# Mutating a minibinder against a DUF937 domain-containing protein

The target was a DUF937 domain-containing protein from Comamonadaceae.

Target sequence: MNKLILGPLLGAILGRRMGGGALGRAGLGGRGAIVAMLLPYAMQWIQRNGGVGAVLKRFQEKGYSRQTASWVATGDNEVIDERAVEEVIGQNELTRLSQQLGVPEQEVKQDLAAALPEIVNQLTPQGLLGDDADRMLGDSLPAIEQEVQQARLEQQQH

Starting binder sequence: SESEEQRIKREIRERLMEIVGQAHKESPRAVIDEVDKLPGVGDKEKNDLITKGLEAVQAYFKGKHEEIERAVA

Predicted starting complex, target first:
Amino acid sequence: MNKLILGPLLGAILGRRMGGGALGRAGLGGRGAIVAMLLPYAMQWIQRNGGVGAVLKRFQEKGYSRQTASWVATGDNEVIDERAVEEVIGQNELTRLSQQLGVPEQEVKQDLAAALPEIVNQLTPQGLLGDDADRMLGDSLPAIEQEVQQARLEQQQH
Amino acid sequence: SESEEQRIKREIRERLMEIVGQAHKESPRAVIDEVDKLPGVGDKEKNDLITKGLEAVQAYFKGKHEEIERAVA
């Protein structure tokens, strides 16, 4: 696997947050759209902040080394909460994103807490950080941006 | 088109990378498990040890990845 693909990634993130059987049909349209819009932002944020390895080091510095180790490993990812997202991404970025999406900051934090571990897990299919993960990120981002943009345009044209 | 030799090398590379990659993906869990067994170690020190262990795992497997690339070049 040399690229992330929106559908499987989104399904994994929503399943983690809601549980497999709790992917509620009535809420997934709006929730899924919000998470889909957050994915390019989270991936771009990783790029802007020095790549996958550098971002993991920021989480490690804040005391989340167990969680980051689990994200690059096989098995279940250990979760982070909204506090970890605040500490690493920063309140200014979260406020700006909340305003941009029209979504309460608490929900943005919850969605990013679910999305970031899964993005890292899927960017490290052979465990390597650094150039391999960052190359996969760069290869994946344009296609995911395009899929999200197409979904937004289709919604606006209805 | 890809020659028979090139195809065989690519398939060998892919298989070796899968084997090494799986070992790599299992290694951070082992680090967590071993650190968790340490008696009398507080959370901050465990965090530091896991960080160092992951760095060591990354360096080791990056070397293994490079060895495979050279072997099948």

All structures and binding effects described here were computed, and none was measured.

1. The first candidate, K25E/E26K/Q58R, had far lower predicted affinity than the starting binder, which served as the template. Binder Lys25 had lain against two target loops, hydrogen-bonding to the backbone of Val72 and Thr124, while binder Gln58 had bonded to the backbone of target Gly127 and Leu129. No reliable pose emerged, but glutamate cannot replace lysine as a donor to backbone carbonyls, a plausible cause of the loss.

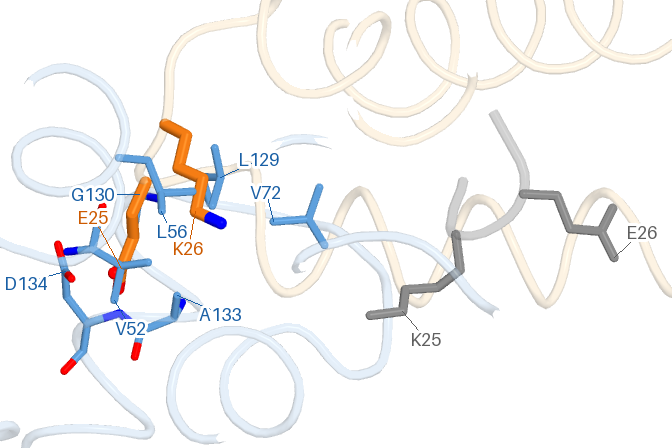
K25E/E26K overlaid on the template pose near target Val72 and Leu129, with old side chains gray, new ones orange and target residues blue. These views use one predicted model apiece and draw its polar contacts as dashes; the text goes by what most predictions agree on, which may be fewer bonds.

2. With N47Y/Q58I, predicted binding was greatly reduced, and the binder could not be placed with confidence. Asn47, on its second helix, had hydrogen-bonded to target Gln60 and Ser65. Both mutations removed amides suited to pairing with exposed backbone.

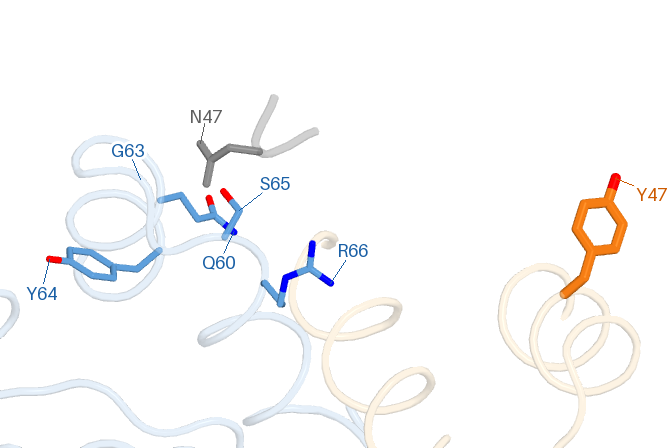
N47Y overlaid on the template pose near target Gln60, Gly63 and Ser65.

3. R29E/D36S made predicted affinity fall sharply. On the binder's first helix, Arg29 had formed a salt bridge with target Glu78, and Asp36 another with target Arg66. The arginine had also bonded to the backbone of target Thr74 and Asp76. Glutamate probably suited this acidic loop poorly, though there was no dependable pose to check.

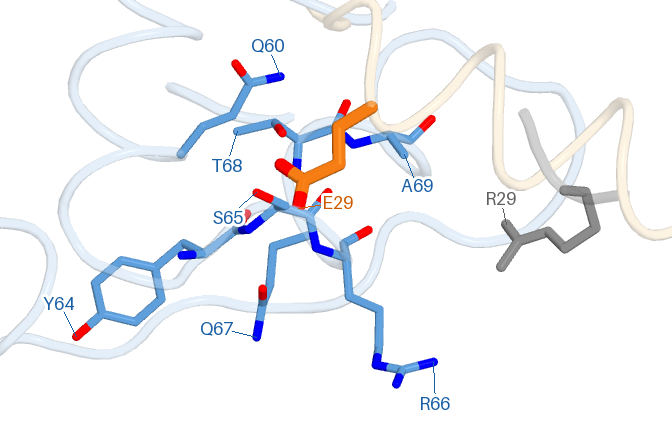
R29E overlaid on the template pose, with target Ser65, Arg66 and Ala69.

4. Predicted binding of K25N/P28E/Q58N was much reduced, and its pose was uncertain. The asparagines may have been too short to reach the backbone partners of binder Lys25 and Gln58. Glu28 also brought charge where proline had rested on nonpolar target Ala69, Val72 and Ala73.

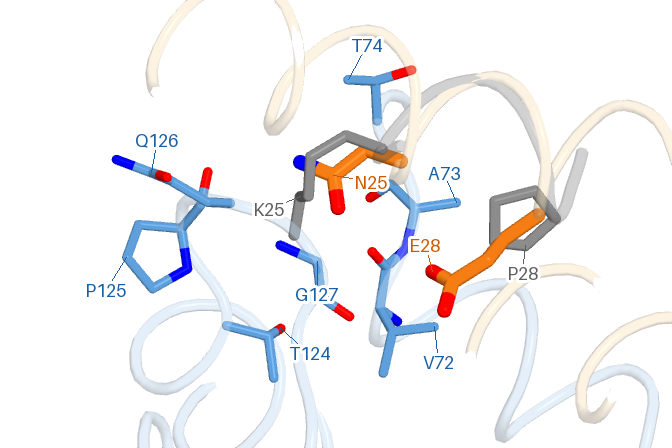
K25N/P28E overlaid on the template pose near target Val72, Thr74 and Thr124.

5. P28T/I50F greatly improved predicted binding and became the template. Binder Thr28 kept contact with target Ala69 and Ala73 but not Val72, and Phe50, like isoleucine, lay against target Ser65 and Arg66. Binder Arg29 gained contact with target Ala73 and lost its salt bridge. These modest changes did not explain so large a gain or show which mutation supplied it.

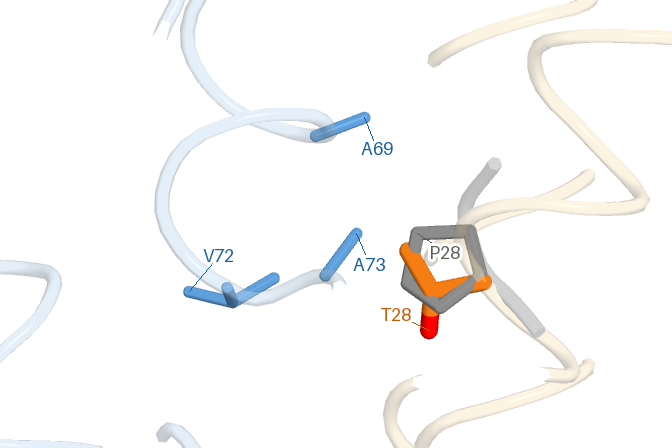
P28T beside target Ala69, Val72 and Ala73.

6. For M17F/G21D/H24W, predicted affinity fell far below that of the new template. Binder Trp24 hydrogen-bonded to the backbone of target Gly127, whereas histidine had bonded to Gln126. Binder Asp21 now met target Gln126, and Phe17 found no lasting partner. Because binder Lys25 lost its packing against both loop residues, the added bulk may have crowded it out.

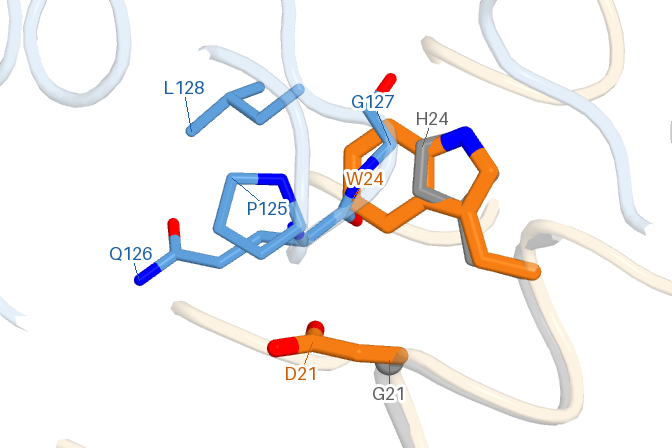
G21D/H24W beside target Gln126, Gly127 and Leu128.

7. R29H/N47I reduced predicted binding severely. Binder His29 still bonded to the backbone of target Thr74 but no longer reached Asp76 or Ala73. Binder Ile47 touched only target Gly63, giving up the hydrogen bonds to Gln60, Tyr64 and Ser65. Lost polar pairing on either helix could have been responsible.

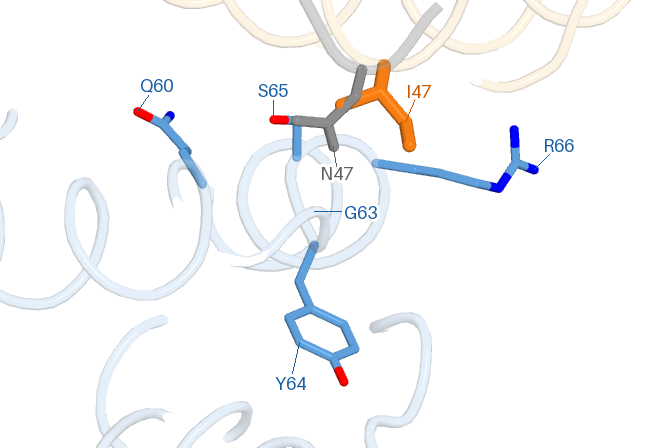
N47I beside target Gln60, Gly63 and Ser65.

8. E18R/K62R left predicted binding essentially unchanged, and the template was retained. Both binder positions only grazed the target, around Gln126 and Leu128, before and after mutation. They appeared too peripheral for these substitutions to matter.

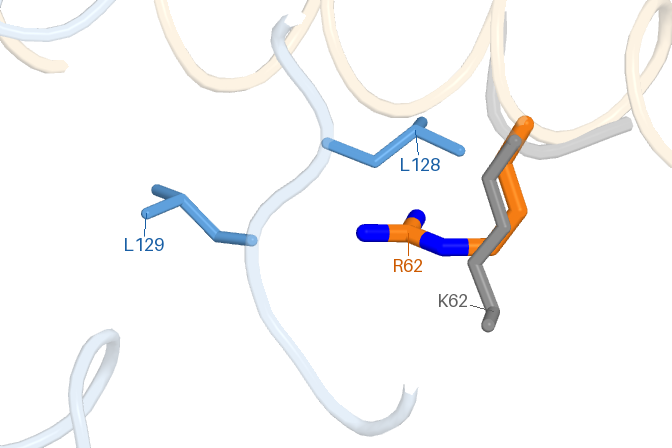
K62R beside target Leu128 and Leu129.

9. With K25W/H65W, predicted affinity fell steeply, and no trustworthy pose was found. Binder His65 had rested on target Gln126 and Leu128, while Lys25 had fitted between the target's Thr74 and Gln126 loops. A broad, rigid indole probably could not follow the slender lysine's path, although Trp65 may also have contributed.

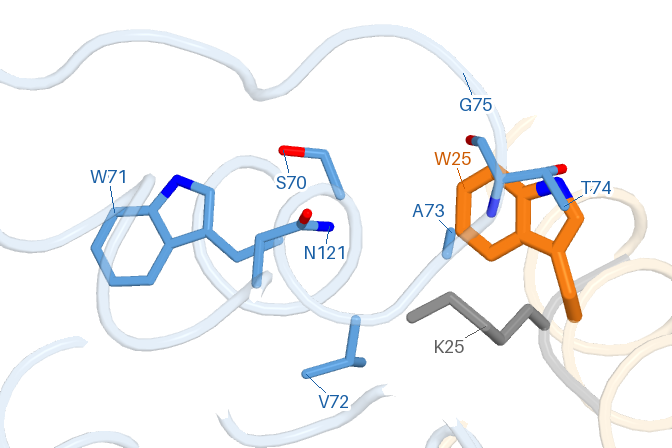
K25W overlaid on the template pose near target Val72, Thr74 and Asn121.

10. Predicted binding was reduced by F50N/Q58D. Binder Asn50 kept contact with target Ser65 but lost Arg66, and Asp58 made neither of glutamine's bonds to target Gly127 and Leu129. Aspartate is shorter and has no side-chain donor, while asparagine offers little nonpolar surface, so both mutations were plausible liabilities.

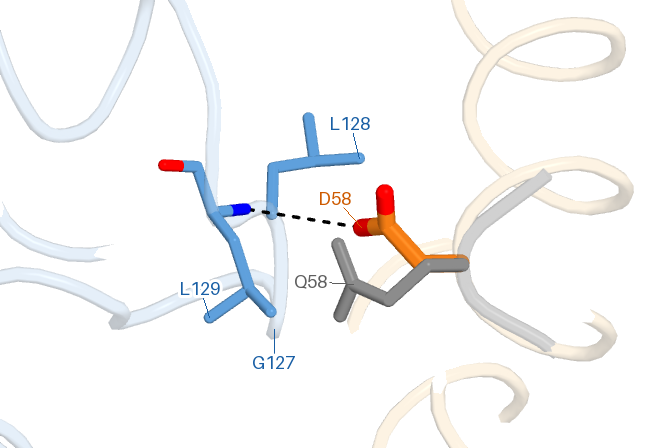
Q58D beside target Gly127, Leu128 and Leu129.

11. T28Y/N47D lowered predicted affinity. Binder Tyr28 left target Ala69 and reached across to bond with Gly127, while binder Lys25 lost its packing against target Val72, suggesting that the ring intruded on its space. Binder Asp47 still bonded to target Ser65, but no longer to Gln60 or Tyr64.

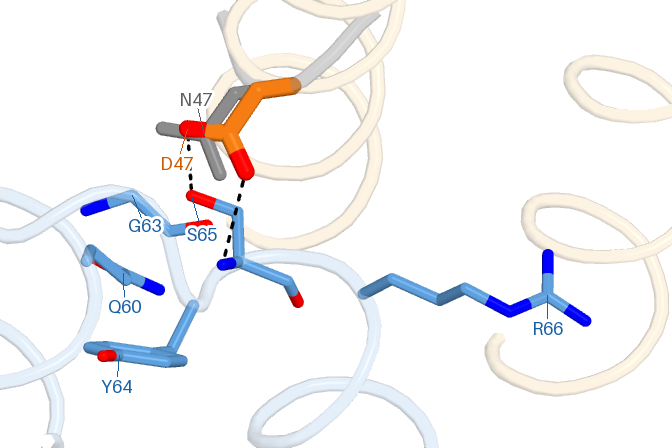
N47D beside target Gln60, Tyr64 and Ser65.

12. For N47D/F50I, predicted binding was about the same, and neither mutation was kept. Binder Asp47 held on to target Ser65, and Ile50 covered the same residues as phenylalanine. This tolerance pointed to Tyr28 as the likelier problem in candidate 11. It also hinted that Thr28 mattered in candidate 5, though no single mutant tested the idea.

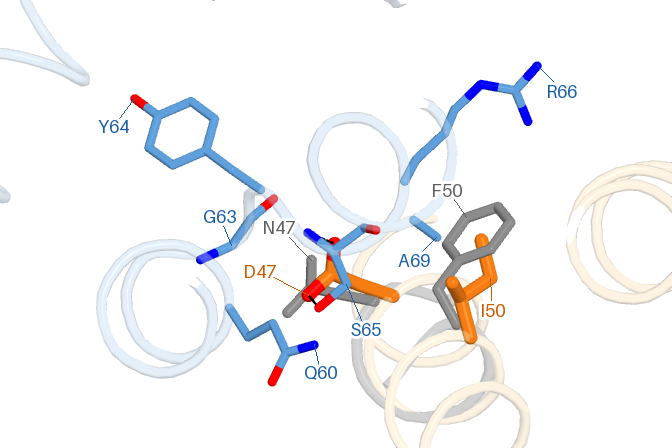
N47D/F50I beside target Gly63, Ser65 and Arg66.

13. Q22Y/T28V/R29Y brought a large fall in predicted affinity and left the pose unresolved. Binder Gln22 had scarcely met the target. Valine removed the hydroxyl of binder Thr28, and tyrosine was unlikely to reproduce the bonds from Arg29 to both target Thr74 and Asp76. Their effects could not be separated.

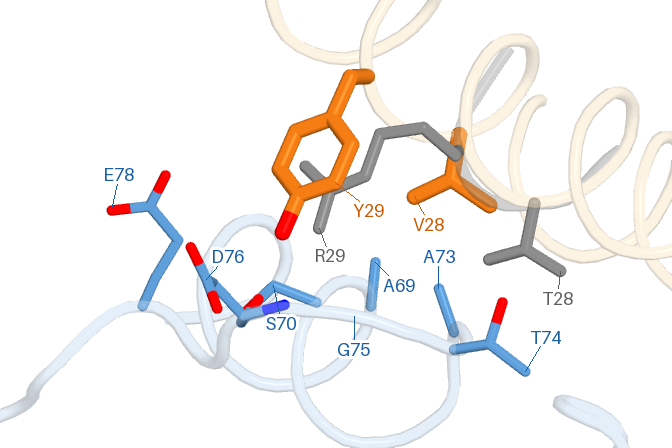
T28V/R29Y overlaid on the template pose near target Ala73, Thr74 and Asp76.

14. After D36N/F50L/K62I, predicted affinity held roughly steady, so the template stayed. Binder Leu50 preserved the packing against target Ser65 and Arg66, and Ile62 remained peripheral. Binder Asn36 gave up the salt bridge to target Arg66, which therefore seemed dispensable.

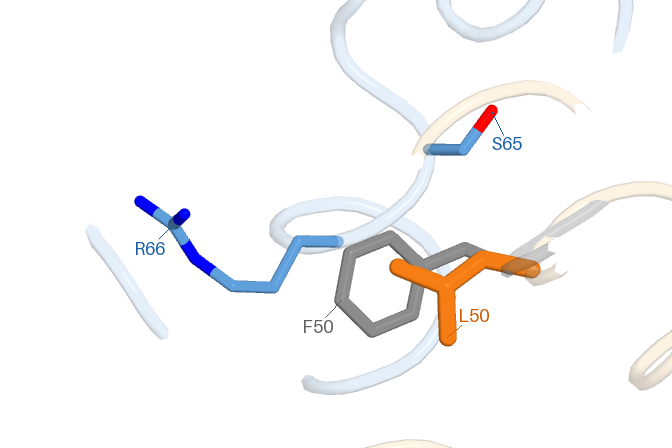
F50L beside target Ser65 and Arg66.

15. With M17H/H24N/D36T, predicted affinity rose, and this candidate became the template. Binder Asn24 lost histidine's contact with target Leu128 but bonded to the backbone of Gly127 as well as Gln126. Binder His17 and Thr36 only brushed the target. The compact amide's extra bond was an attractive explanation, although the three mutations were never tested apart.

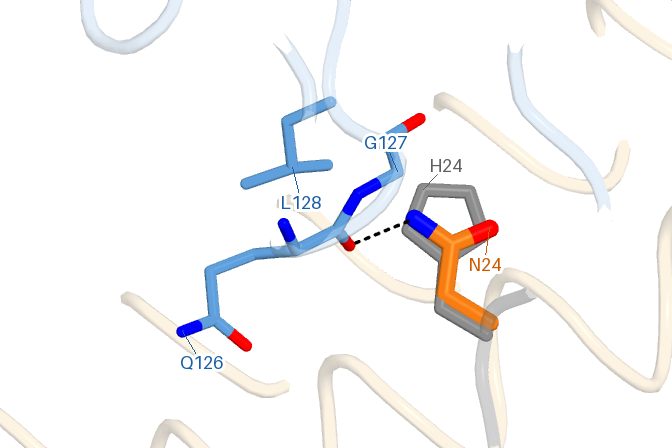
H24N beside target Gln126, Gly127 and Leu128.

16. E26R/T28S reduced predicted binding relative to that template. Binder Ser28 kept contact with target Ala73 but lost Ala69, while residue 26 stayed at the fringe, near target Thr74. Threonine's methyl group may thus have supplied useful packing, though an effect of the charge reversal could not be excluded.

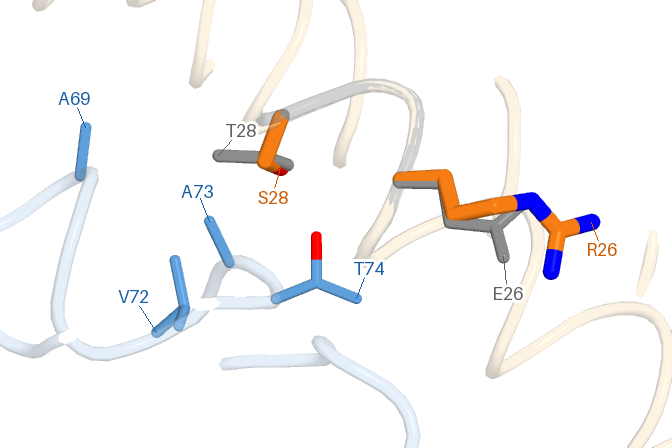
E26R/T28S beside target Ala69, Ala73 and Thr74.

17. Predicted binding of E26V/F50A was greatly reduced. Binder Val26 remained marginal, but Ala50 made no consistent contact with the target, and the pose shifted. A larger hydrophobic side chain was probably needed to seat the second helix against target Ser65 and Arg66.

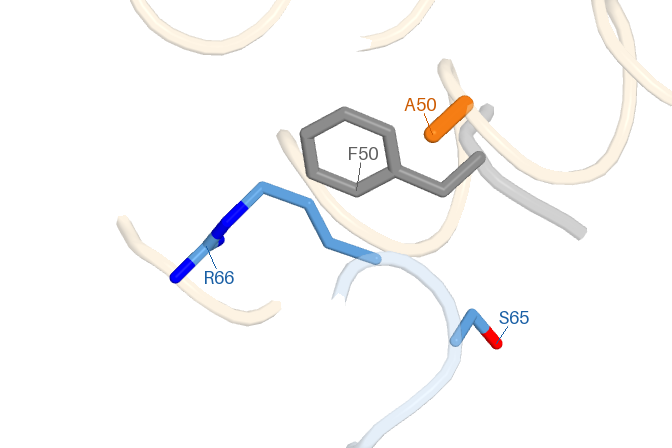
F50A beside target Ser65 and Arg66.

The best design was candidate 15, which differed from the start by M17H/H24N/P28T/D36T/I50F. Its predicted binding was greatly improved over the starting binder's, and its interface was modelled with confidence.

Final binder sequence: SESEEQRIKREIRERLHEIVGQANKESTRAVIDEVTKLPGVGDKEKNDLFTKGLEAVQAYFKGKHEEIERAVA

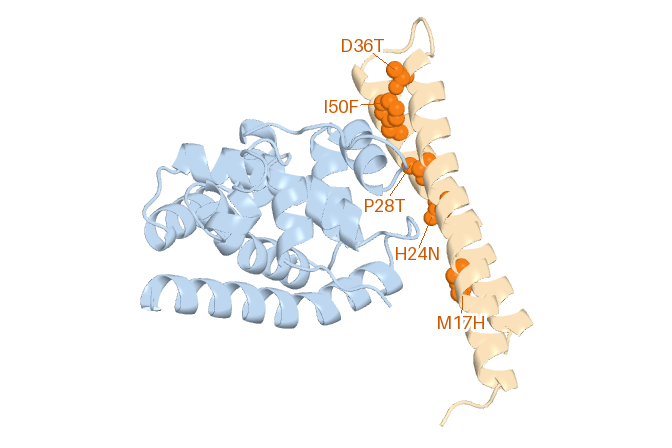
The final complex, with the target pale blue, the binder pale orange and the mutated side chains as orange spheres.

Overall, the predictions favored a binder that hydrogen-bonded to the target's exposed backbone. On the binder's first helix, this meant a compact amide at 24 for target Gln126 and Gly127, lysine at 25 for target Val72 and Thr124, and arginine at 29 for target Thr74 and Asp76. On the second, it meant asparagine or aspartate at 47 for target Ser65, and glutamine at 58 for target Gly127 and Leu129.

For packing, they favored threonine at binder position 28, against target Ala69 and Ala73, and phenylalanine, leucine or isoleucine at 50, against target Ser65 and Arg66. Binder Ile32, Thr51 and Leu54 also lined the interface but were never varied, and neither original salt bridge survived in the best design. The changes to avoid, all inferred from combined mutations, were replacing binder Lys25, Arg29 or Gln58, placing large rings at 24 or 28, making 47 hydrophobic, and shrinking 28 or 50.